A nanobody against a bacterial short-chain alcohol dehydrogenase/reductase

The starting design is a nanobody that lays its CDR3 loop along an exposed strand of a bacterial short-chain alcohol dehydrogenase/reductase and against the neighboring helical surface. CDR1 and CDR2 reach the strand and nearby loops. All structures and binding changes here come from computation, not experiment.

Target sequence: MHFYFITGTSSGIGKALAEQLLLREDVRVYGISRTSGINHPNYQHIFADLSDAAQLNQLYPLFKKVYQQTDSVYLINNAAVIEPIRYAGDFSEQAIQQFIQVNLNTPVQLINAFLNIPDTDFQKRVILNVSSGAATKVIDGWSLYGSTKAALDHFSLHIAKELQIKGEGKTTVFSIAPGVVDTPMQEKIRNTAEENFSTVDRFNQLKQNNELVSASIISEKYIRILDQPLDFPNVIFSLRDIS

Starting nanobody: QVQLQESGGGLVQAGGSLTLSCAVSGLISSIMAVGWFRQAPGKEREFVAAIILSDGRTYYTDSVKGRFTISRDNAKNTVFLQMNSLKPEDTAVYYCAAIPVVIEEFITQPGEWDYWGQGTQVTVSS

Backbone model:
Amino acid sequence: MHFYFITGTSSGIGKALAEQLLLREDVRVYGISRTSGINHPNYQHIFADLSDAAQLNQLYPLFKKVYQQTDSVYLINNAAVIEPIRYAGDFSEQAIQQFIQVNLNTPVQLINAFLNIPDTDFQKRVILNVSSGAATKVIDGWSLYGSTKAALDHFSLHIAKELQIKGEGKTTVFSIAPGVVDTPMQEKIRNTAEENFSTVDRFNQLKQNNELVSASIISEKYIRILDQPLDFPNVIFSLRDIS
Amino acid sequence: QVQLQESGGGLVQAGGSLTLSCAVSGLISSIMAVGWFRQAPGKEREFVAAIILSDGRTYYTDSVKGRFTISRDNAKNTVFLQMNSLKPEDTAVYYCAAIPVVIEEFITQPGEWDYWGQGTQVTVSS
Repeated sequence: MHFYFITGTSSGIGKALAEQLLLREDVRVYGISRTSGINHPNYQHIFADLSDAAQLNQLYPLFKKVYQQTDSVYLINNAAVIEPIRYAGDFSEQAIQQFIQVNLNTPVQLINAFLNIPDTDFQKRVILNVSSGAATKVIDGWSLYGSTKAALDHFSLHIAKELQIKGEGKTTVFSIAPGVVDTPMQEKIRNTAEENFSTVDRFNQLKQNNELVSASIISEKYIRILDQPLDFPNVIFSLRDIS
Repeated sequence: QVQLQESGGGLVQAGGSLTLSCAVSGLISSIMAVGWFRQAPGKEREFVAAIILSDGRTYYTDSVKGRFTISRDNAKNTVFLQMNSLKPEDTAVYYCAAIPVVIEEFITQPGEWDYWGQGTQVTVSS
């Protein structure tokens, strides 16, 4: 049996990923978001506000209840915010705190809880963080987004090294940029005022020129990695590097 | 710190109706769901209904489907249980409960809920 915990399943990549996994019979998918858009007998929704650190502590009992010594367990940190898109100096304190909570603290909290599961209680464990090209490419107006994704990438490298040092062979960790995907987040990017994001016209051209990839194609690539993690030796990479 | 106060219980004839209210106060923004449980004398506390505050989705135990409706008034932070076509077997103490994170699989289990009201008696006479 394969148990998938996916943040941000109400739309975009997270929804497409959950729906594709649910085509299989030996899966259970736990989606984590404020709202549910999936109805399937093998899907269970966890209603949570990912900007509220205290709510995430309630996931420990579930992690201990569902995993079996013969099962594979998966954590996919997909939920993220892109707004506010604007120059530094113009953020409210609350916006900074919520942005960092959703994009960095929440994945770190979930990874920490997931790694606390004893290695006797599962057969295989995969942690996959949905990253971004913005982690390494500087785009004006994206300082919170790019910085939180860069931090998550680097945290993923630390976890991989710690697992290697411990000789832990059942767990694989990834931080993988999906490329430019046709999602509600891309729509928010395109609707940003030019004074807050000088290259917005380039993103409008990606939509106009059909250069966006569907969430379902991107989800298929993520699933290949989840199925065969040992075929992918790098912790950090882009789905563009995979055929 | 969340506090829950039930009201609206009482004595009613079989076939009658009651509306229970649960006033929610304190750190309300930390709560994802409010629900109703009931306990008849000598029985375990059992799930009745719940509402997800973020999207309005509702859940009911089979014995009350079509008779009971859970709803909320967002402006007043109040959750209601409209109970129609009441039966003697609906006689119980009704408890309001709240939880910060709702795991759909466990929504019917009283042990998964963090905050509880004091309870209100509903008595249905034949």

Numbering runs sequentially along each chain, without an antibody scheme, and every change is to the binder. The binder's Val102 and Glu104 pair backbone to backbone with the target's Phe47 and His45. The binder's Met32 and Ile52 also lie against Phe47, while its Val101 and Ile103 face the helical surface. Each variant is compared with the working design, the best so far.

Variant 1. What happens with arginine in place of Met32 in CDR1 and leucine in place of Val101 in CDR3? Result: The pair is predicted to destabilize the complex greatly, so the starting design stays. Met32 rests on the target's Phe47, Ala48 and Asp49, and Val101 on its Ala48, Gln55 and Gln58. The variant has no reliable placement, leaving its contacts unknown, but a charge may suit methionine's partly nonpolar site poorly.

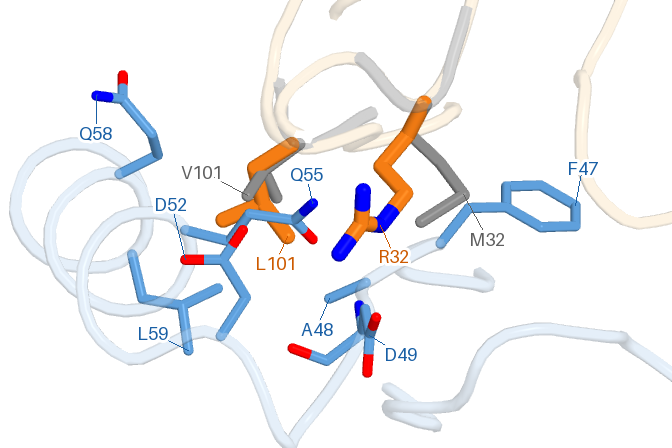
Arg32 and Leu101 overlaid on the earlier pose near target Phe47, Ala48 and Gln55, with old side chains gray, new ones orange and target residues blue. In every panel, a dashed line is a polar contact in that particular model; the description keeps to bonds found in a majority of the models.

Variant 2. How does CDR2 take methionine in place of Ile52 and aspartate in place of Ser54? Result: A large destabilization is predicted, with no dependable binding mode. Ile52 leans on the target's Phe47, and Ser54 hydrogen-bonds to the backbone of its Arg34. Aspartate might attract that arginine, but it cannot donate a hydrogen bond as serine can. The working design stands.

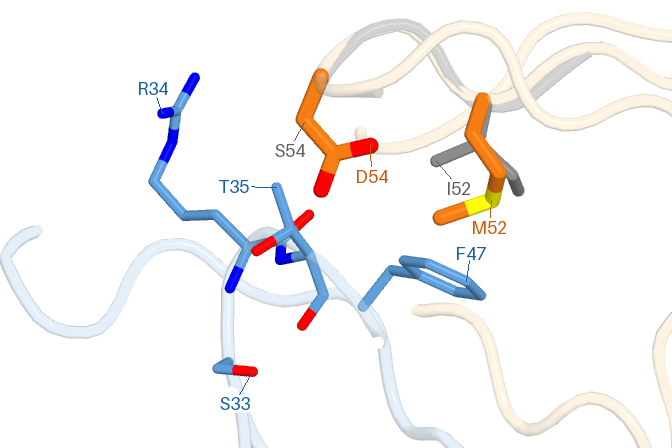
Met52 and Asp54 overlaid on the earlier pose near target Arg34, Thr35 and Phe47.

Variant 3. What about two rings, tyrosine in place of Met32 and phenylalanine in place of Ile52? Result: They are predicted to destabilize the complex severely and are dropped. Both original side chains touch the target's Phe47. Aromatic rings can stack, but these may crowd an occupied space; the variant's position is too uncertain to tell.

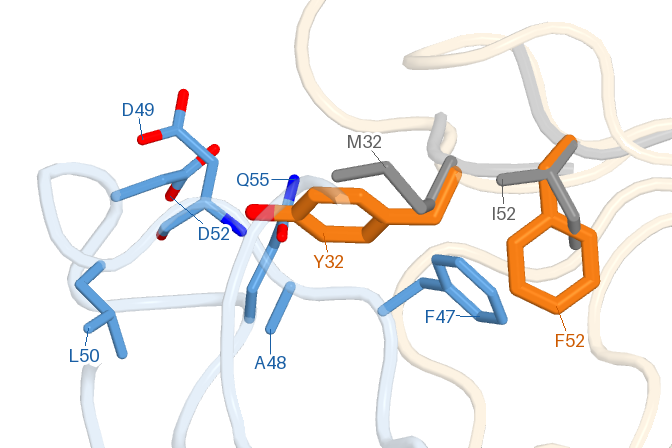
Tyr32 and Phe52 overlaid on the earlier pose near target Phe47, Ala48 and Asp49.

Variant 4. What follows from leucine in place of Ile52 and, in CDR3, aspartate in place of Glu112? Result: The prediction is a much less stable complex, and neither is kept. No trustworthy pose emerges. Leucine branches differently from the isoleucine that meets the target's Phe47, and aspartate may be too short for Glu112's salt bridge to the target's Lys65.

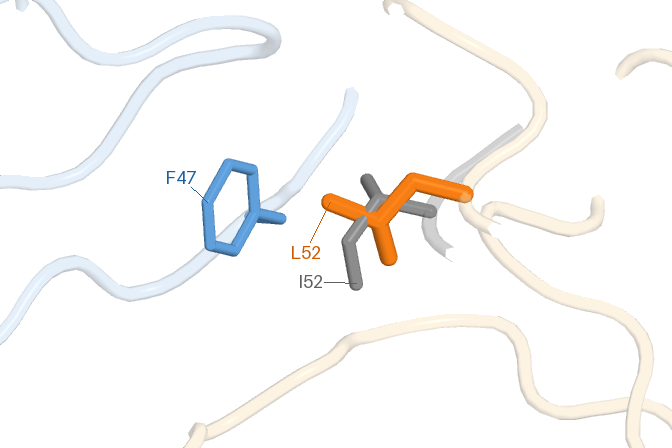
Leucine in place of Ile52, beside target Phe47.

Variant 5. And valine in place of Ile52, with aspartate in place of Arg57 in CDR2? Result: This variant is predicted to destabilize the complex sharply and is set aside. Arg57 only grazes the target's Ser36 and Phe47, and the new residues cannot be located with confidence. Valine may cover less of Phe47 than isoleucine does, though the charge reversal could matter as much.

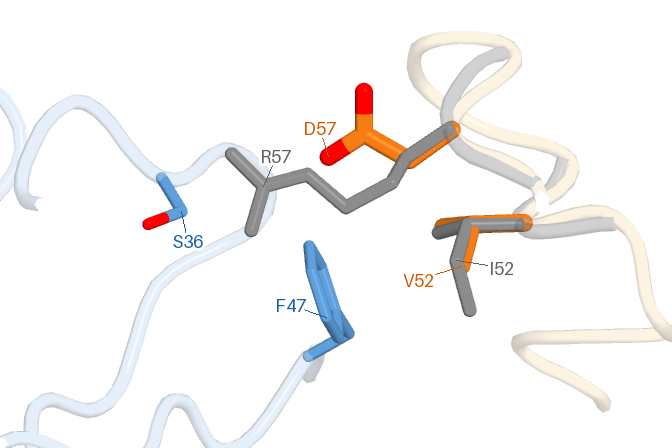
Val52 and Asp57 overlaid on the earlier pose near target Ser36 and Phe47.

Variant 6. What do arginine in place of Ser30 in CDR1 and leucine in place of Val101 do together? Result: They are predicted to stabilize the complex, and this becomes the working design. Ser30's backbone hydrogen bond to the target's Gln55 gives way to a salt bridge from Arg30 to its Asp52. Leu101 keeps valine's contacts and extends to the target's Ile46 and Leu59, plausibly filling a hydrophobic space. Since leucine is accommodated here, suspicion for the first variant falls on Arg32.

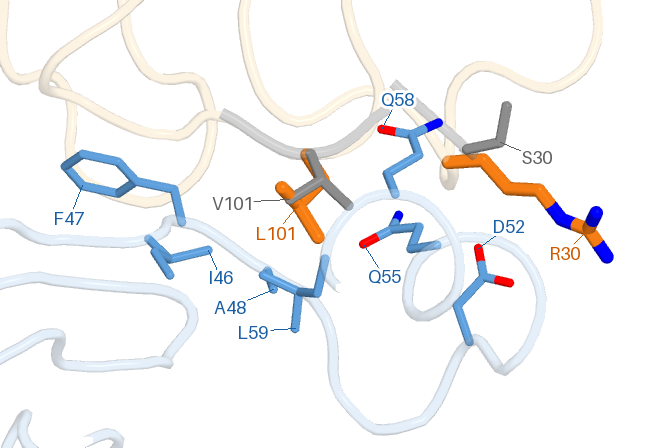
Arg30 and Leu101 with target Ile46, Asp52, Gln55 and Leu59.

Variant 7. How does CDR2 respond to glutamine in place of Arg57 and arginine in place of Tyr59? Result: The complex is predicted to be far less stable, so both are discarded. In the working design, Arg57 lies against the target's Phe47 and Tyr59 just brushes it. No credible pose remains, and such modest contacts do not readily explain so large a loss.

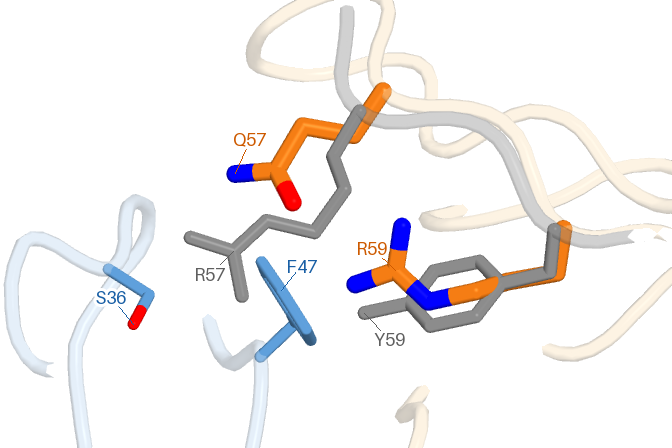
Gln57 and Arg59 near target Ser36 and Phe47.

Variant 8. What comes of phenylalanine in place of Arg57 and valine in place of Ile103 in CDR3? Result: Strong destabilization is predicted, and the working design holds. Ile103 nestles against the target's Ile46 and Leu62, where a shorter side chain could leave a gap. A rigid ring may also substitute poorly for Arg57 on the target's Phe47. Without a settled pose, both ideas remain conjecture.

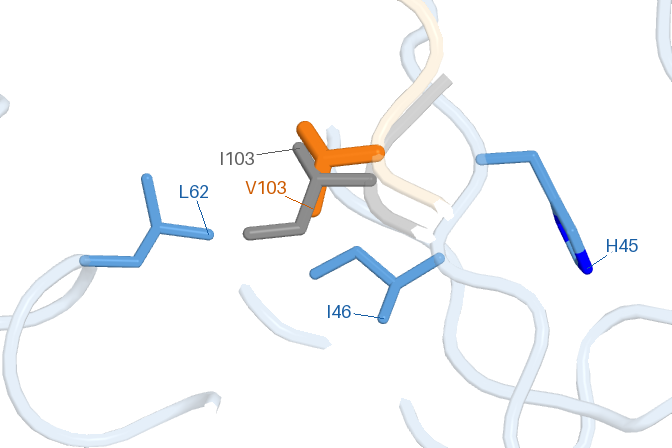
Val103 overlaid on the earlier pose near target His45, Ile46 and Leu62.

Variant 9. Where do arginine in place of Met32 and tyrosine in place of Leu101 lead? Result: Together they are predicted to destabilize the complex greatly, and neither carries forward. The binder has no convincing placement. Tyrosine may be too bulky for leucine's niche between the target's strand and helix, but Arg32, again replacing methionine beside the target's Phe47, could suffice to explain the loss.

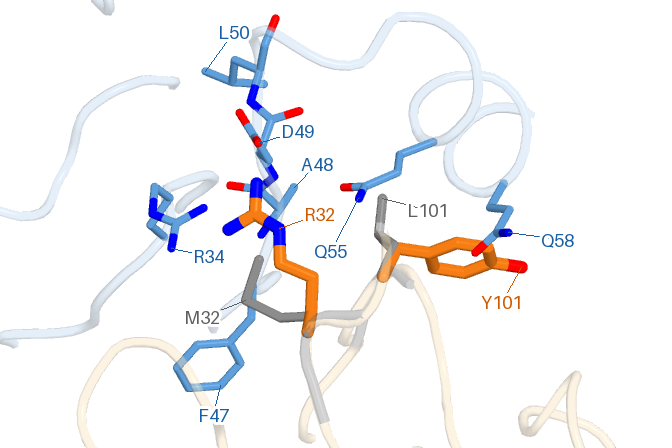
Arg32 and Tyr101 overlaid on the earlier pose near target Phe47, Asp49, Gln55 and Gln58.

Variant 10. What of phenylalanine in place of Ile52 and glutamine in place of Leu101? Result: A far less stable complex is predicted, and the variant is dropped. Its pose is unresolved, but glutamine would bring a polar amide toward the target's Ile46 and Leu59. Every replacement for Ile52 has accompanied a large loss, suggesting a close fit on the target's Phe47, although none is tested alone.

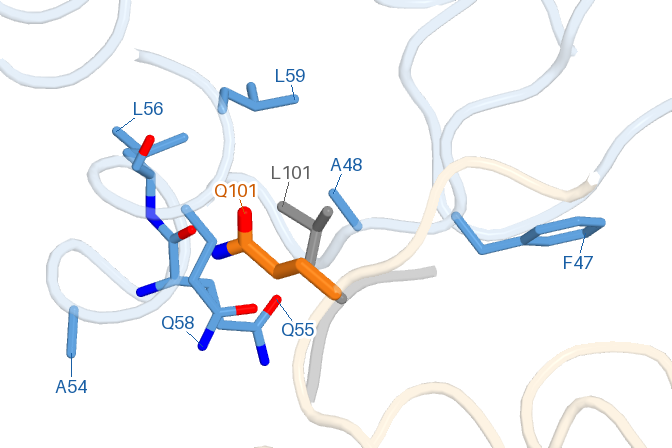
Gln101 overlaid on the earlier pose near target Ala48, Gln55, Gln58 and Leu59.

Variant 11. What happens with glutamine in place of Asp55 in CDR2 and valine in place of Glu105 in CDR3? Result: These changes are predicted to destabilize the complex heavily and are not kept. The binder's Asp55 touches the target's Thr35 and hydrogen-bonds to its Ser36 backbone, while Glu105 lies along the target's Gln44, bonding through its own backbone. New contacts cannot be assigned, but short, nonpolar valine may suit this polar edge poorly.

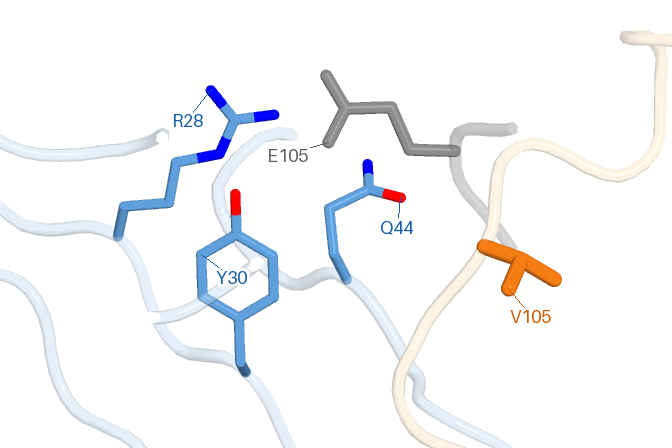
Val105 overlaid on the earlier pose near target Arg28, Tyr30 and Gln44.

Variant 12. How does CDR3 fare with arginine in place of Pro100 and glutamine in place of Asp114? Result: The prediction is a more stable complex, and both join the working design. Arg100 loses proline's backbone hydrogen bond to the target's Gln55 but still touches it, and forms a salt bridge with the target's Asp52. Position 114 switches its hydrogen bond from the target's Gln58 to its Gln55, and the binder's Arg30 gains a salt bridge to the target's Asp49. Adding a positive charge and removing a negative one probably suits this acidic loop.

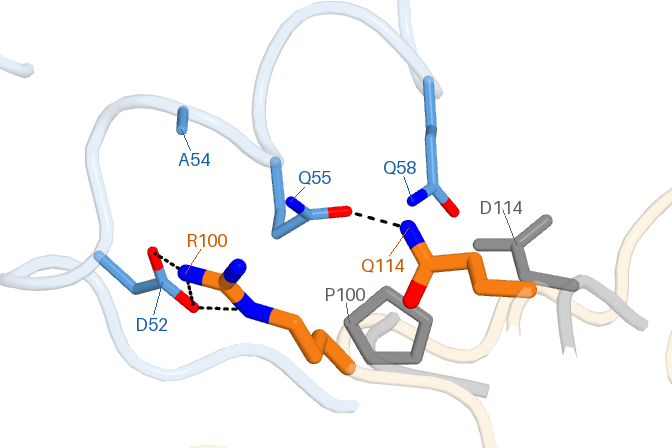
Arg100 and Gln114 with target Asp52, Gln55 and Gln58.

Variant 13. What about tyrosine in place of Arg30 and asparagine in place of Leu101? Result: They are predicted to destabilize the complex markedly, leaving the working design unchanged. No reliable pose is found. Tyrosine lacks the charge that pairs Arg30 with the target's Asp49, and polar asparagine seems a poor substitute for leucine against the target's Ile46 and Ala48.

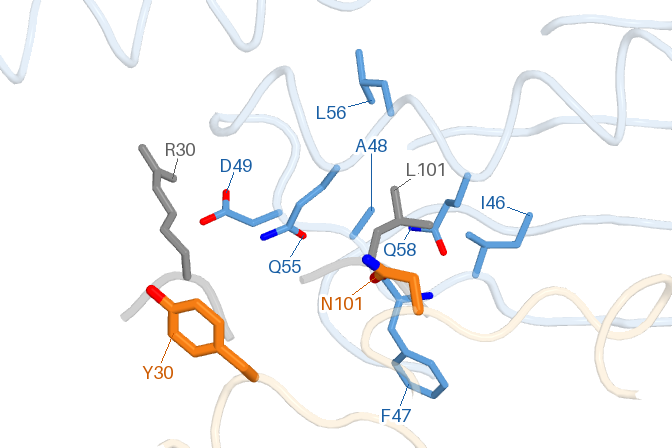
Tyr30 and Asn101 overlaid on the earlier pose near target Ile46, Ala48, Asp49 and Gln55.

Variant 14. What follows from glutamine in place of Asp55 and valine in place of Ile99 in CDR3? Result: This pair is predicted to stabilize the complex and becomes the working design. The binder's Gln55 keeps the contact with the target's Thr35 and hydrogen-bonds to its Ser36 backbone, as aspartate does only in some earlier models. Val99 skims the target's Gln58, where Ile99 has no consistent contact. These small differences explain little, but glutamine's acceptance points to Val105 as the likelier problem in variant 11.

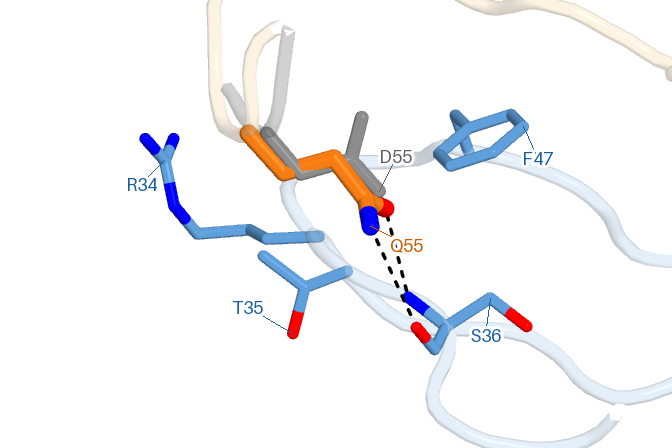
Glutamine in place of Asp55, with target Arg34, Thr35 and Ser36.

Variant 15. What is the effect of glutamine in place of Ser54 and phenylalanine in place of Ile103? Result: Destabilization is predicted, so the working design stays. Gln54 bonds to the target's Arg34 without serine's backbone contact and reaches its Thr35; the binder's Met32 also gains contact with Arg34. Phe103 touches the target's Ile46, Leu59 and Leu62, as isoleucine does. However, Arg57 leaves the target's Phe47, Glu104 loses one bond to its His45 backbone, and Glu105 loses one to its Tyr30. The larger side chains may nudge the binder out of position.

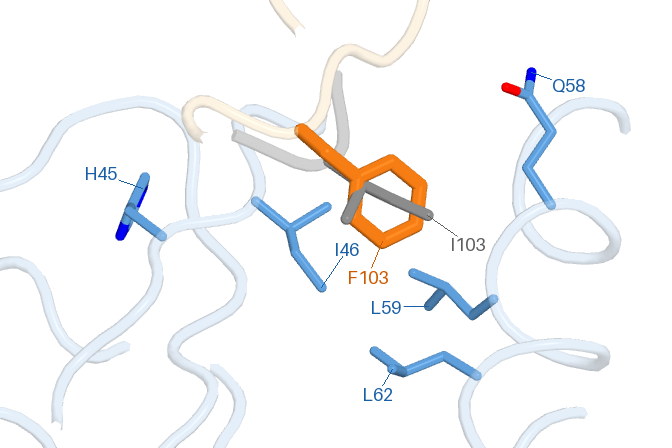
Phe103 with target Ile46, Leu59 and Leu62.

Variant 16. How do serine in place of Met32 and histidine in place of Glu104 in CDR3 fare? Result: A much less stable complex is predicted, with no dependable pose, and neither is adopted. Serine offers little of methionine's surface to the target's Phe47. Histidine could keep the backbone pairing with the target's His45, but perhaps not glutamate's additional hydrogen bond there.

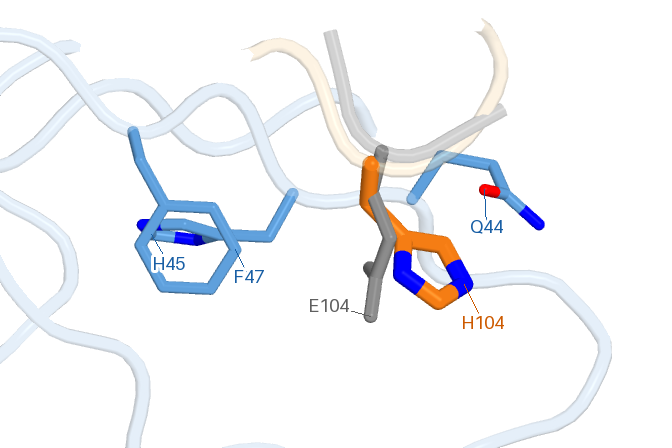
His104 overlaid on the earlier pose near target Gln44, His45 and Phe47.

The best design is variant 14, carrying Arg30, Gln55, Val99, Arg100, Leu101 and Gln114. It is predicted to form a far more stable complex than the start, with a confidently modelled interface.

Final nanobody: QVQLQESGGGLVQAGGSLTLSCAVSGLISRIMAVGWFRQAPGKEREFVAAIILSQGRTYYTDSVKGRFTISRDNAKNTVFLQMNSLKPEDTAVYYCAAVRLVIEEFITQPGEWQYWGQGTQVTVSS

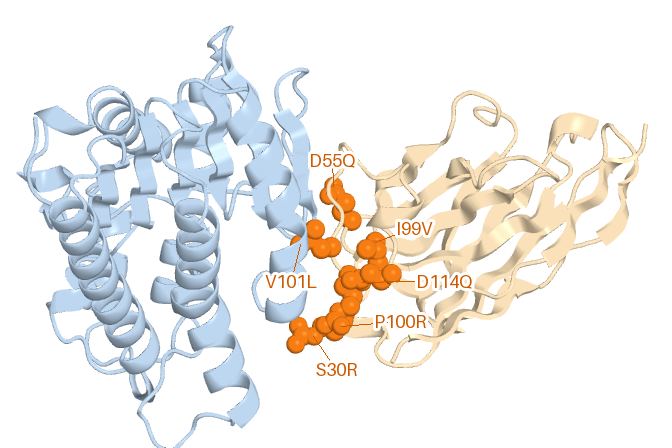
The whole final complex, with the target pale blue, the binder pale orange and side chains that differ from the start as orange spheres.

What does this target want? The predictions favor a CDR3 that pairs with its strand through the binder's Val102 and Glu104, with aliphatic Leu101 and Ile103 covering the target's Ile46, Leu59 and Leu62. They favor retaining the binder's Met32, Ile52 and Arg57 around the target's Phe47. Near the target's Asp52, they favor arginines at binder positions 30 and 100, though only Arg100 forms a salt bridge in the final model. At the margins, polar binder residues fit: Ser54 and Gln55 bond to the target's loop backbone, Gln114 to the target's Gln55, and Glu105 to its Tyr30 and Lys65.

Since changes always come in pairs, individual blame remains an inference. Still, the predictions argue against replacing the binder's residues around target Phe47, putting polar or aromatic side chains at binder position 101, resizing Ile103, or giving up Glu104 and Glu105.